The starting design is an antibody Fv directed at a leucine-rich repeat domain-containing protein from Candidatus Lokiarchaeota archaeon. Nothing here is measured: all structures and effects on binding are computed predictions.

Target: MSDIKFVEYKGVKYKILSDPDHMDFLNLSGLDIEDITDVKNLEKVKNLKSLILKDNRITKIAGLGNLMDLEYLILNGNNIRKIEGLDKLKS

Starting design: VH: EVQLQQSGGELAKPGASVKMSCKSSGYTPTNILMHWAKQAAGAGLEWIGYINANSGYTAYNAAFKGKATLAADKSSSTAYMAAAALTSEDSAVYYCARQDYTALRYWGQGTTLTVSS VL: DVLMTQAPLTLPVSLGDQASISCRSSQALPESLAKMFLEWYLQKPGQSPALLIYKVSKLASGVPDRFSGSGSGTDFTLKISRVEAEDLGVYYCFQGIYTPYTFGGGTKLEIK

The predicted pose of the binder on its target:
């Protein structure tokens, strides 16, 4: 079982981190992301509690169905028009 | 230990420009989100904007568009704020603050800008 | 812009008193977003601001449990159960939800 500790967007690796309350989070704010599926390895991440996609250009929520532990998905500052792939998430 | 070290105080004449810096040391997150705030003497905090050092993305308070310009150099872990066309109303302490998760957890010591009358 | 209005502007106390500081937003803040981006900062005399409370109610590392935060919608509150001398300074609420992000006007906690 692989335990991926980073994702990649436009050639830059972004690590999954823990905050002081022991929450695994990934902050991808302010990266001009238009399509969440362009974030490589995101579908392979395990145990991620919080995904922050604030202040991007996202119009569609897709590609998140494998994030089974996700409790917080932060999308403010985007232009969301369509939500897909959330039927497997418990929160 | 994470520290944000800001550049030294500035004394400027009206109409001039200044550029101040904020250097991160210690643990550095992959996605560097640097915020800036102004505090005039005896006044509260006013959010100026932030820059993502990786992408160059900026968001500005409209009150500071045209006044402030944010930049960053990821290789040196340094963010910059330039201010142009200075007046006495720009005299203030300017803080940088780094957002790692959701909040502004780390703050610089402040840079005091004094614009002469 | 979302205006954050704090009350009182100055809060004189005796050491050991309970203190309560109000922060009201000019529009309702969605609960899920406030639970991520509504914060309180303390600026002690001569110091930089420091994170005190985040996610409405979570204490930052090293903040004693005499501090608490609560609220929803337009109304957010910071409470100190027993004020100590190290608690003196100016308290700011902050919303990082809608640009421009905004601080409250500040509440100065001081000794009577």
């Amino acid at each position: 079982m692989s335990d991926i500790k980073f994702v990649e967007y436009k050639g830059v690796k972004y690590k999954i981190l823990s905050d002081p309350d022991h929450m695994d989070f990934l902050n991808l704010s302010g990266l001009d992301i238009e399509d969440i599926t362009d974030v490589k390895n995101l579908e392979k991440v395990k145990n991620l509690k919080s995904l922050i996609l604030k202040d991007n250009r996202i119009t569609k929520i897709a590609g998140l169905g494998n994030l089974m532990d996700l409790e917080y998905l932060i999308l403010n500052g985007n232009n969301i028009r369509k939500i897909e792939g959330l039927d497997k998430l418990k929160s | 230990e994470v520290q944000l070290q800001q550049s030294g105080g500035e004394l400027a004449k009206p109409g001039a420009s200044v550029k101040m810096s904020c250097k991160s040391s210690g643990y550095t997150p992959t996605n560097i989100l640097m915020h800036w705030a102004k505090q005039a003497a005896g006044a509260g905090l006013e959010w100026i904007g932030y820059i993502n050092a990786n992408s160059g993305y900026t968001a500005y308070n409209a009150a500071f568009k045209g006044k402030a310009t944010l930049a960053a150099d990821k290789s040196s872990s340094t963010a910059y704020m330039a201010a142009a066309a200075l007046t006495s109303e720009d005299s203030a302490v300017y803080y940088c603050a780094r957002q790692d998760y959701t909040a502004l957890r780390y703050w610089g010591q402040g840079t005091t800008l004094t614009v002469s009358s | 812009d979302v205006l954050m209005t704090q009350a009182p502007l100055t809060l004189p106390v005796s050491l050991g008193d309970q203190a309560s500081i109000s922060c009201r937003s000019s529009q309702a803040l969605p609960e899920s977003l406030a639970k991520m981006f509504l914060e309180w900062y303390l600026q002690k005399p001569g110091q930089s601001p420091a994170l005190l409370i985040y996610k409405v109610s979570k204490l930052a590392s090293g903040v004693p449990d005499r501090f608490s935060g609560s609220g929803s919608g337009t109304d957010f509150t910071l409470k100190i159960s027993r004020v100590e001398a190290e608690d003196l300074g100016v308290y700011y609420c902050f919303q990082g939800i809608y640009t421009p992000y905004t601080f409250g006007g500040g509440t100065k906690l001081e000794i009577k």

Numbering is sequential along each chain. The heavy-chain CDR-H1 and CDR-H2 loops cover target Tyr14, Leu17 and the Ser29–Leu31 loop, while heavy-chain Tyr101 rests on target Asp19, Phe25, Ser50 and Ile52. The light chain meets target Asp21, Lys54, Asp55, Tyr72, Ile74 and Asn76. This design is the first reference, and any mutant that improves on the reference takes its place.

## Mutant 1

Heavy-chain Y57F/Q99E with light-chain T99K is superior by the score. Heavy-chain Glu99 turns a marginal contact into a salt bridge with target Lys54, and light-chain Lys99 forms another with target Asp55. Heavy-chain Phe57 lies against target Gly30 and Asp55, as the tyrosine did. The charge pairs plausibly outweigh two lost light-chain hydrogen bonds to target Lys54. All three replacements are kept.

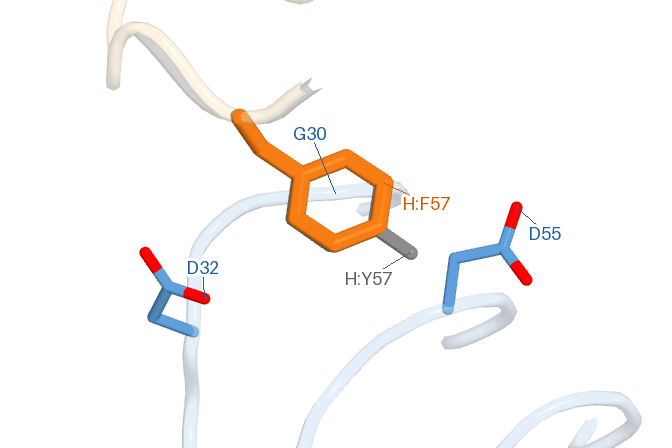
Heavy-chain Y57F near target Gly30, Asp32 and Asp55, with the old side chain gray, the new one orange and target residues blue. Dashes in these pictures mark polar contacts in a single prediction; the text counts only contacts that most of the models share.

## Mutant 2

The calculation disfavors heavy-chain T30L/L33F. Heavy-chain Leu30 shifts from target Tyr14 to Lys13 and cannot make threonine's hydrogen bond to the target Lys15 backbone. Heavy-chain Phe33 reaches target Asn27, but heavy-chain Asn31 loses its bond to the target Ser29 backbone. Greasy bulk may suit this polar edge poorly.

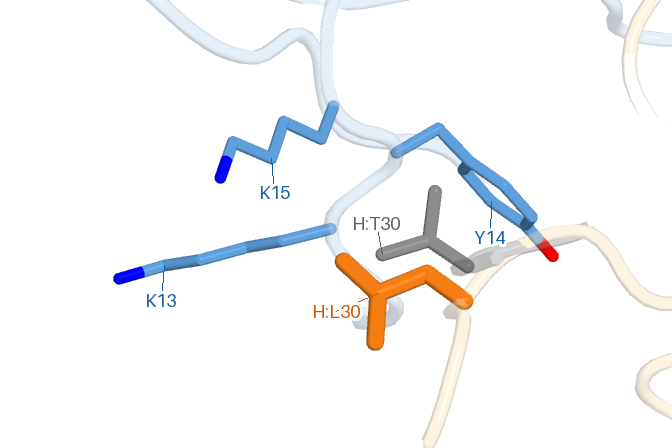
Heavy-chain T30L near target Lys13, Tyr14 and Lys15.

## Mutant 3

Light-chain L33D is favored by the calculation and carried forward. This CDR-L1 position trades packing against target Ile74 for a hydrogen bond with target Asn76, whose amide is a natural partner for a carboxylate. Light-chain Tyr54 also gains a bond to target Asp21.

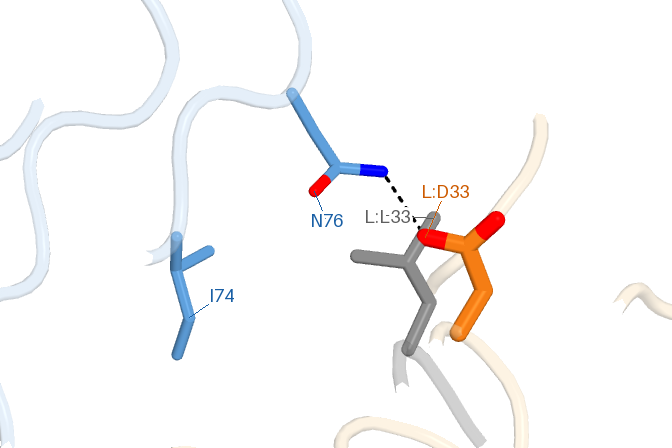
Light-chain L33D near target Ile74 and Asn76.

## Mutant 4

Heavy-chain T30K with light-chain A60H is far inferior by the score. Heavy-chain Lys30 stays on target Tyr14 but drops the bond to the target Lys15 backbone. Light-chain His60 makes no lasting contact, while light-chain Phe37 and Ser61 leave target Lys54 and Pro20, respectively. Neither replacement can be blamed alone.

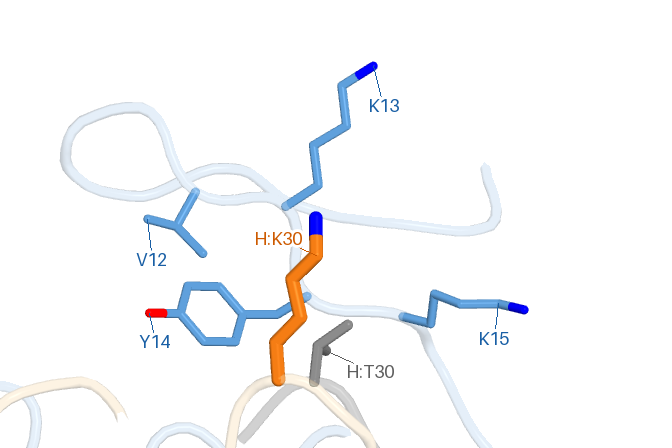
Heavy-chain T30K near target Val12, Lys13, Tyr14 and Lys15.

## Mutant 5

Heavy-chain T30K/A103S is superior by the score and becomes the reference. Heavy-chain Lys30 now spans target Val12 and Tyr14, and heavy-chain Pro29 reaches target Leu17. Heavy-chain position 103 has no stable target contact before or after. Since mutant 4 shares the lysine, the contrast suggests that light-chain His60 is harmful, that heavy-chain Ser103 helps indirectly, or both.

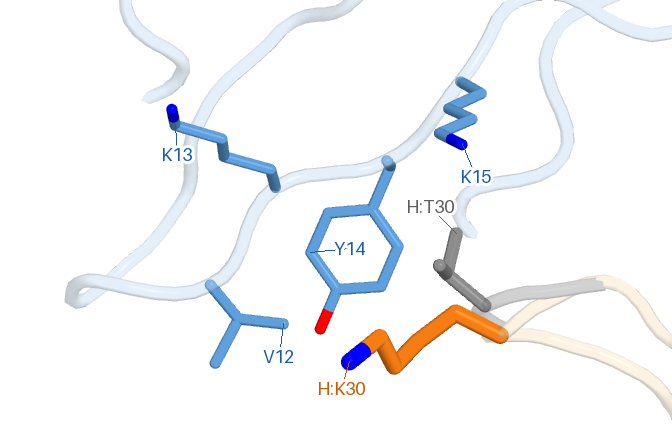
Heavy-chain T30K beside target Val12, Lys13, Tyr14 and Lys15.

## Mutant 6

Heavy-chain F57Y/Y101E with light-chain Y101L is strongly disfavored by the calculation. At heavy-chain position 101, glutamate keeps the hydrogen bond to target Ser50 but loses the ring's contacts with target His22 and Ile52. It also approaches target Asp19, probably causing repulsion. Heavy-chain Tyr57 loses target Gly30, and light-chain Leu101 gives up faint contacts with target Lys54 and Asp55.

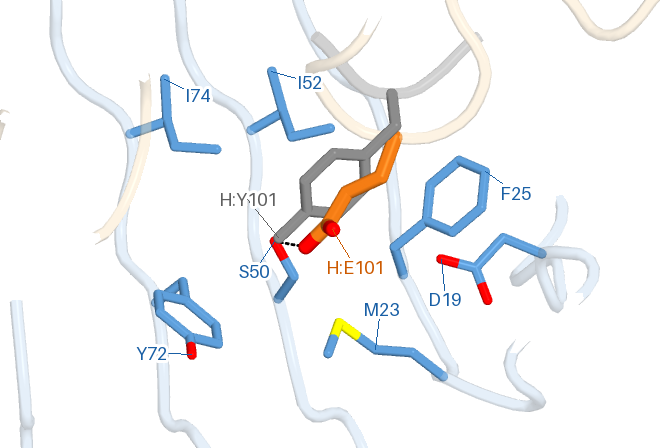
Heavy-chain Y101E among target Asp19, Phe25, Ser50 and Ile52.

## Mutant 7

By the score, heavy-chain R105Y with light-chain D33S/S61E is markedly inferior. All three positions disengage. Heavy-chain Arg105 had formed salt bridges with target Asp19 and Asp21, which neutral tyrosine cannot replace. Light-chain Ser33 misses target Asn76, and light-chain Glu61 abandons target Pro20 and Asp21, perhaps repelled by that acidic loop.

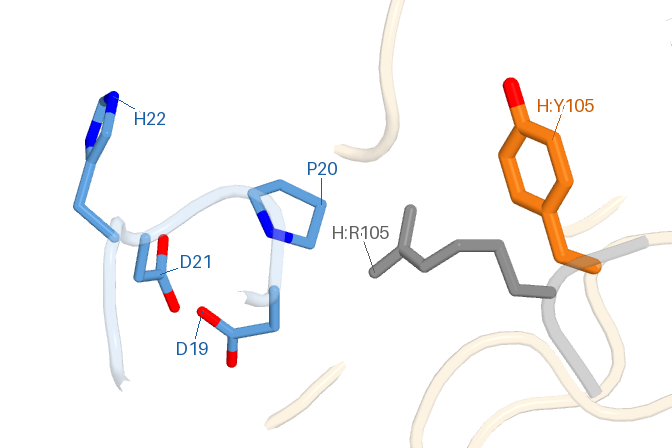
Heavy-chain R105Y near target Asp19, Pro20, Asp21 and His22.

## Mutant 8

The calculation heavily disfavors heavy-chain S55D with light-chain Y101L. Heavy-chain Asp55 touches target Leu31 but loses serine's hydrogen bond to the target Gly30 backbone, possibly because it has no hydroxyl to donate one. Light-chain Leu101 again sits out of contact and may share the blame.

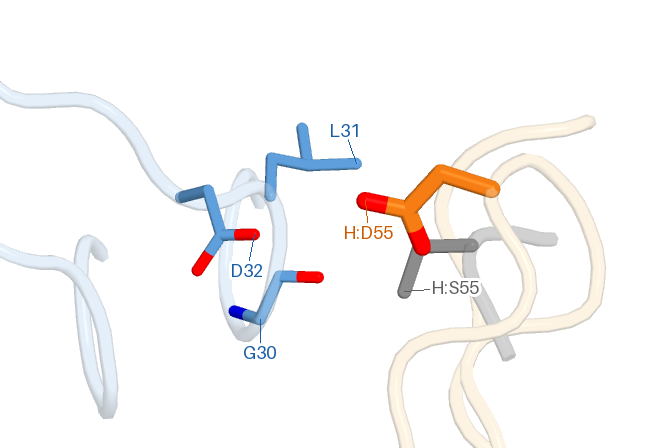
Heavy-chain S55D near target Gly30, Leu31 and Asp32.

## Mutant 9

Heavy-chain S55T/Y101L/R105L is much inferior by the score, and the pose moves. Heavy-chain Leu101 lies against target Leu17 and Phe25, giving up target His22, Ser50 and Ile52. Heavy-chain Leu105 forfeits both salt bridges, and heavy-chain Thr55 only grazes target Gly30. Losing several anchors together probably explains the shift.

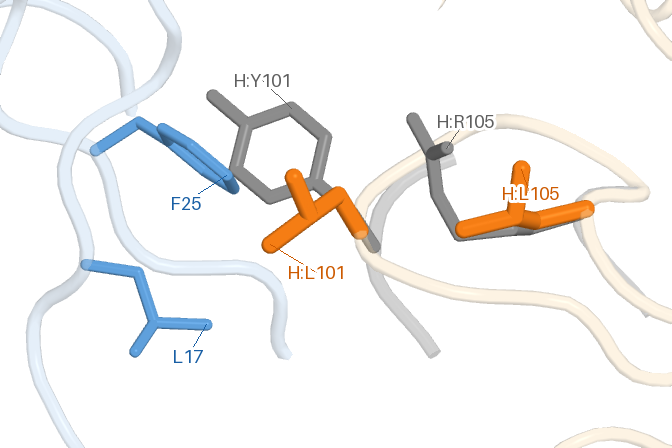
Heavy-chain Y101L/R105L with target Leu17 and Phe25, the old binder superimposed on the new pose.

## Mutant 10

Heavy-chain E99Q, a return to the starting residue, is strongly disfavored by the calculation. Glutamine is similar in size but uncharged, and the salt bridge to target Lys54 disappears. Hydrogen bonds regained by the light chain do not compensate. This lone replacement is direct evidence that the predictions want a negative charge here.

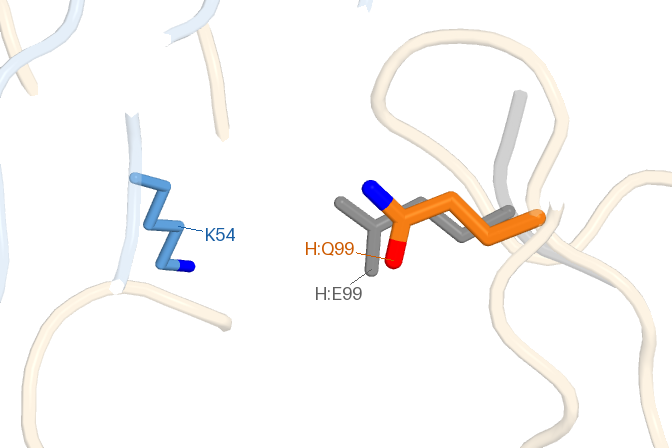
Heavy-chain E99Q near target Lys54.

## Mutant 11

Heavy-chain D100L/R105Y with light-chain F37M is inferior by the score. Heavy-chain Leu100 loses a backbone hydrogen bond to target Asn27, and light-chain Met37 keeps target Asn76 but releases Lys54. Heavy-chain Tyr105 again leaves the target's acidic loop unpaired, a likely contributor.

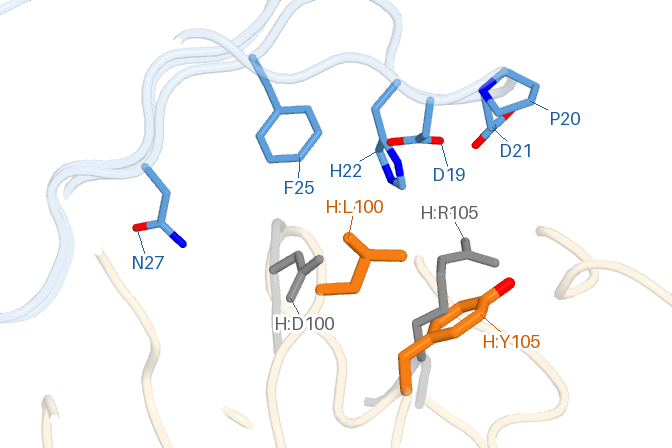
Heavy-chain D100L/R105Y near target Asp19, Asp21, Phe25 and Asn27.

## Mutant 12

Heavy-chain N54D with light-chain K99S is sharply disfavored by the calculation. No reliable pose emerges, so the new contacts are unknown. In the reference, heavy-chain Asn54 hydrogen-bonds to target Tyr14 and light-chain Lys99 pairs with target Asp55. Serine cannot supply that charge, although either replacement could be responsible.

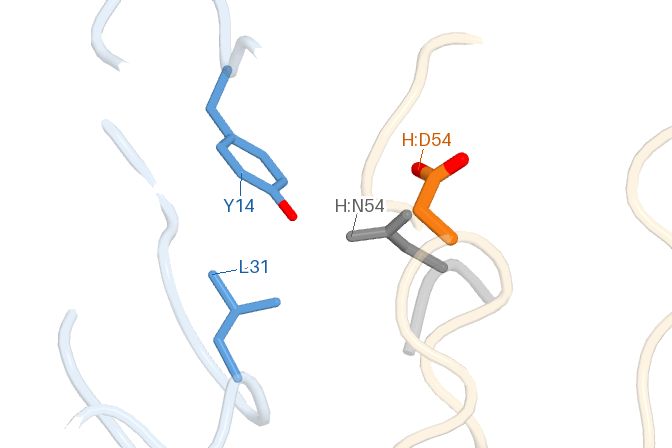
Heavy-chain N54D near target Tyr14 and Leu31.

## Mutant 13

The calculation favors light-chain Y54H/A60V, which becomes the reference. The smaller ring at light-chain framework position 54 stays on target Asp21 but leaves target His22, which now hydrogen-bonds to light-chain Lys55. Light-chain Val60, like the alanine, only brushes target Asp21. The new bond may explain the gain, but the two replacements cannot be separated.

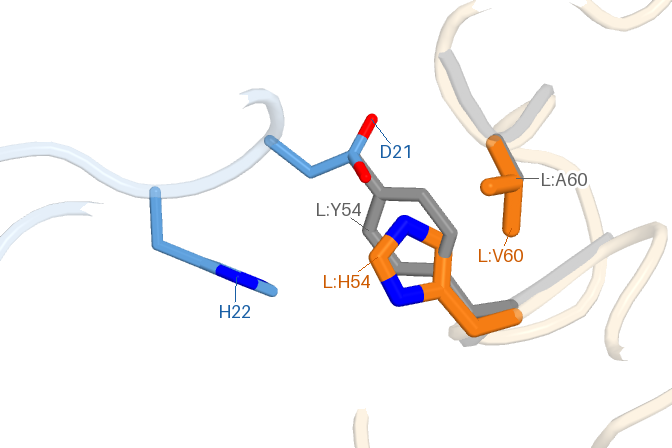
Light-chain Y54H/A60V near target Asp21 and His22.

## Mutant 14

Light-chain M36I/K55V proves far inferior by the score. Light-chain Met36 bridges target Tyr72 and Ile74, whereas the shorter, branched isoleucine reaches only the latter. Light-chain Val55 cannot make lysine's hydrogen bond to target His22. Both positions appear to need their reach.

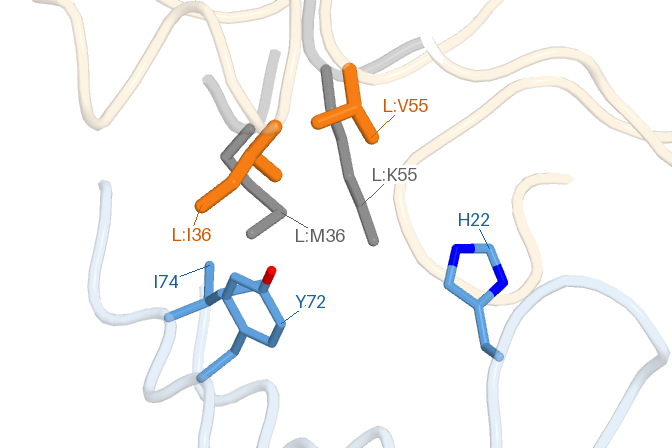
Light-chain M36I/K55V near target His22, Tyr72 and Ile74.

## Mutant 15

Heavy-chain F57L with light-chain D33Y is disfavored by a wide margin in the calculation. Heavy-chain Leu57 retains target Gly30 but loses Asp55, suggesting that a flat ring covers this surface better. Light-chain Tyr33 gives up the hydrogen bond to target Asn76 and finds no other partner.

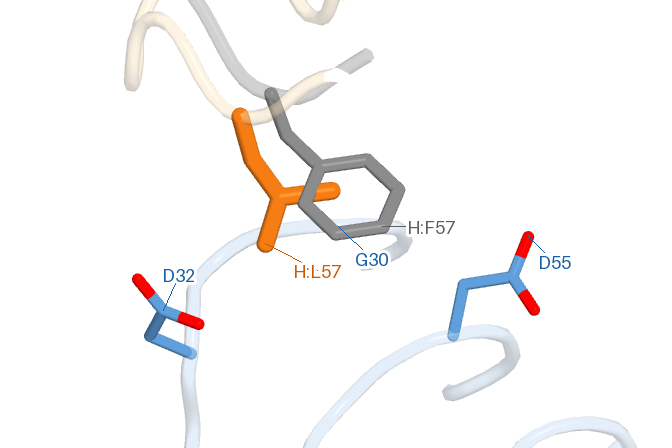
Heavy-chain F57L near target Gly30, Asp32 and Asp55.

## Mutant 16

By the score, light-chain K55Y/Y101W is greatly inferior. Light-chain Tyr55 preserves the hydrogen bond to target His22 and adds packing, while light-chain Trp101 remains marginal to target Lys54 and Asp55. These contacts do not explain the drop. Losing a positive charge near the acidic loop may matter, as may heavy-chain Asp100 approaching target Asp19.

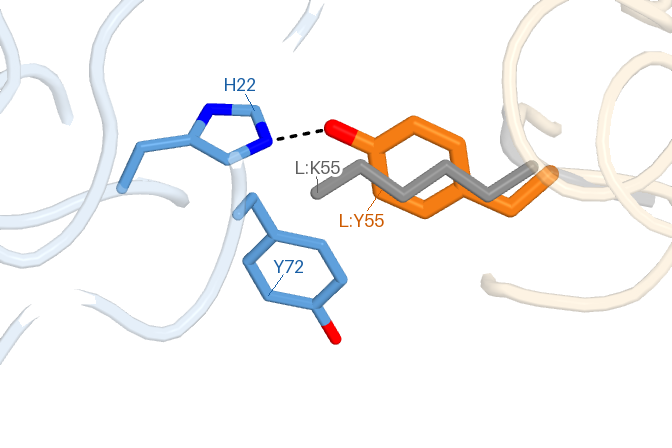
Light-chain K55Y near target His22 and Tyr72.

## Mutant 17

The calculation strongly disfavors heavy-chain K30T with light-chain K99T, both reversions. Heavy-chain Thr30 exchanges target Val12 for packing and a backbone hydrogen bond at target Lys13. Light-chain Thr99 loses the salt bridge to target Asp55. Together with mutant 12, this implicates that charge pair without isolating it.

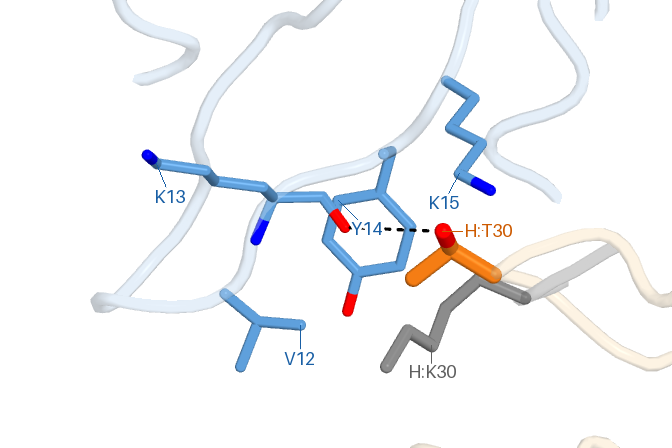
Heavy-chain K30T near target Val12, Lys13, Tyr14 and Lys15.

## What the predictions favor

The best design is mutant 13, carrying heavy-chain T30K/Y57F/Q99E/A103S and light-chain L33D/Y54H/A60V/T99K. It is far superior to the start by the score, and its interface is predicted with confidence.

Final design: VH: EVQLQQSGGELAKPGASVKMSCKSSGYTPKNILMHWAKQAAGAGLEWIGYINANSGFTAYNAAFKGKATLAADKSSSTAYMAAAALTSEDSAVYYCAREDYTSLRYWGQGTTLTVSS VL: DVLMTQAPLTLPVSLGDQASISCRSSQALPESDAKMFLEWYLQKPGQSPALLIHKVSKLVSGVPDRFSGSGSGTDFTLKISRVEAEDLGVYYCFQGIYKPYTFGGGTKLEIK

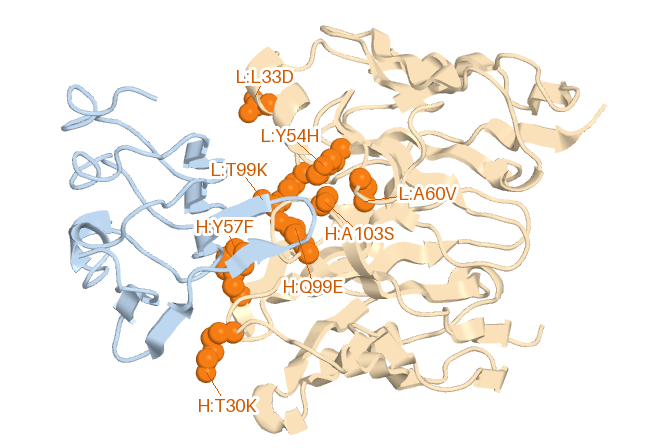
The final complex, with the target pale blue, the binder pale orange and side chains that differ from the start as orange spheres.

The predictions favor matched charges: heavy-chain Glu99 opposite target Lys54, light-chain Lys99 opposite target Asp55, and heavy-chain Arg105 at the loop bearing target Asp19 and Asp21. Of these, only the glutamate is tested alone.

For packing, they favor aromatic rings at heavy-chain position 101, over target Phe25, Ser50 and Ile52, and at heavy-chain position 57, over target Gly30 and Asp55. Long side chains appear to suit light-chain position 36, across target Tyr72 and Ile74, and heavy-chain position 30, across target Val12 and Tyr14. Around the rim they favor hydrogen bonds from light-chain Asp33 to target Asn76, light-chain Lys55 to target His22, and heavy-chain Asn31, Asn52 and Ser55 to the backbone of target residues 27–30.

Judging mostly from combined replacements, the changes to avoid are neutralizing the salt bridges, adding acid near target Asp19 and Asp21, and swapping the rim's polar contacts for hydrophobic ones. Light-chain Tyr101 is also best retained, since every mutant that replaces it is strongly disfavored despite its slight contact with the target.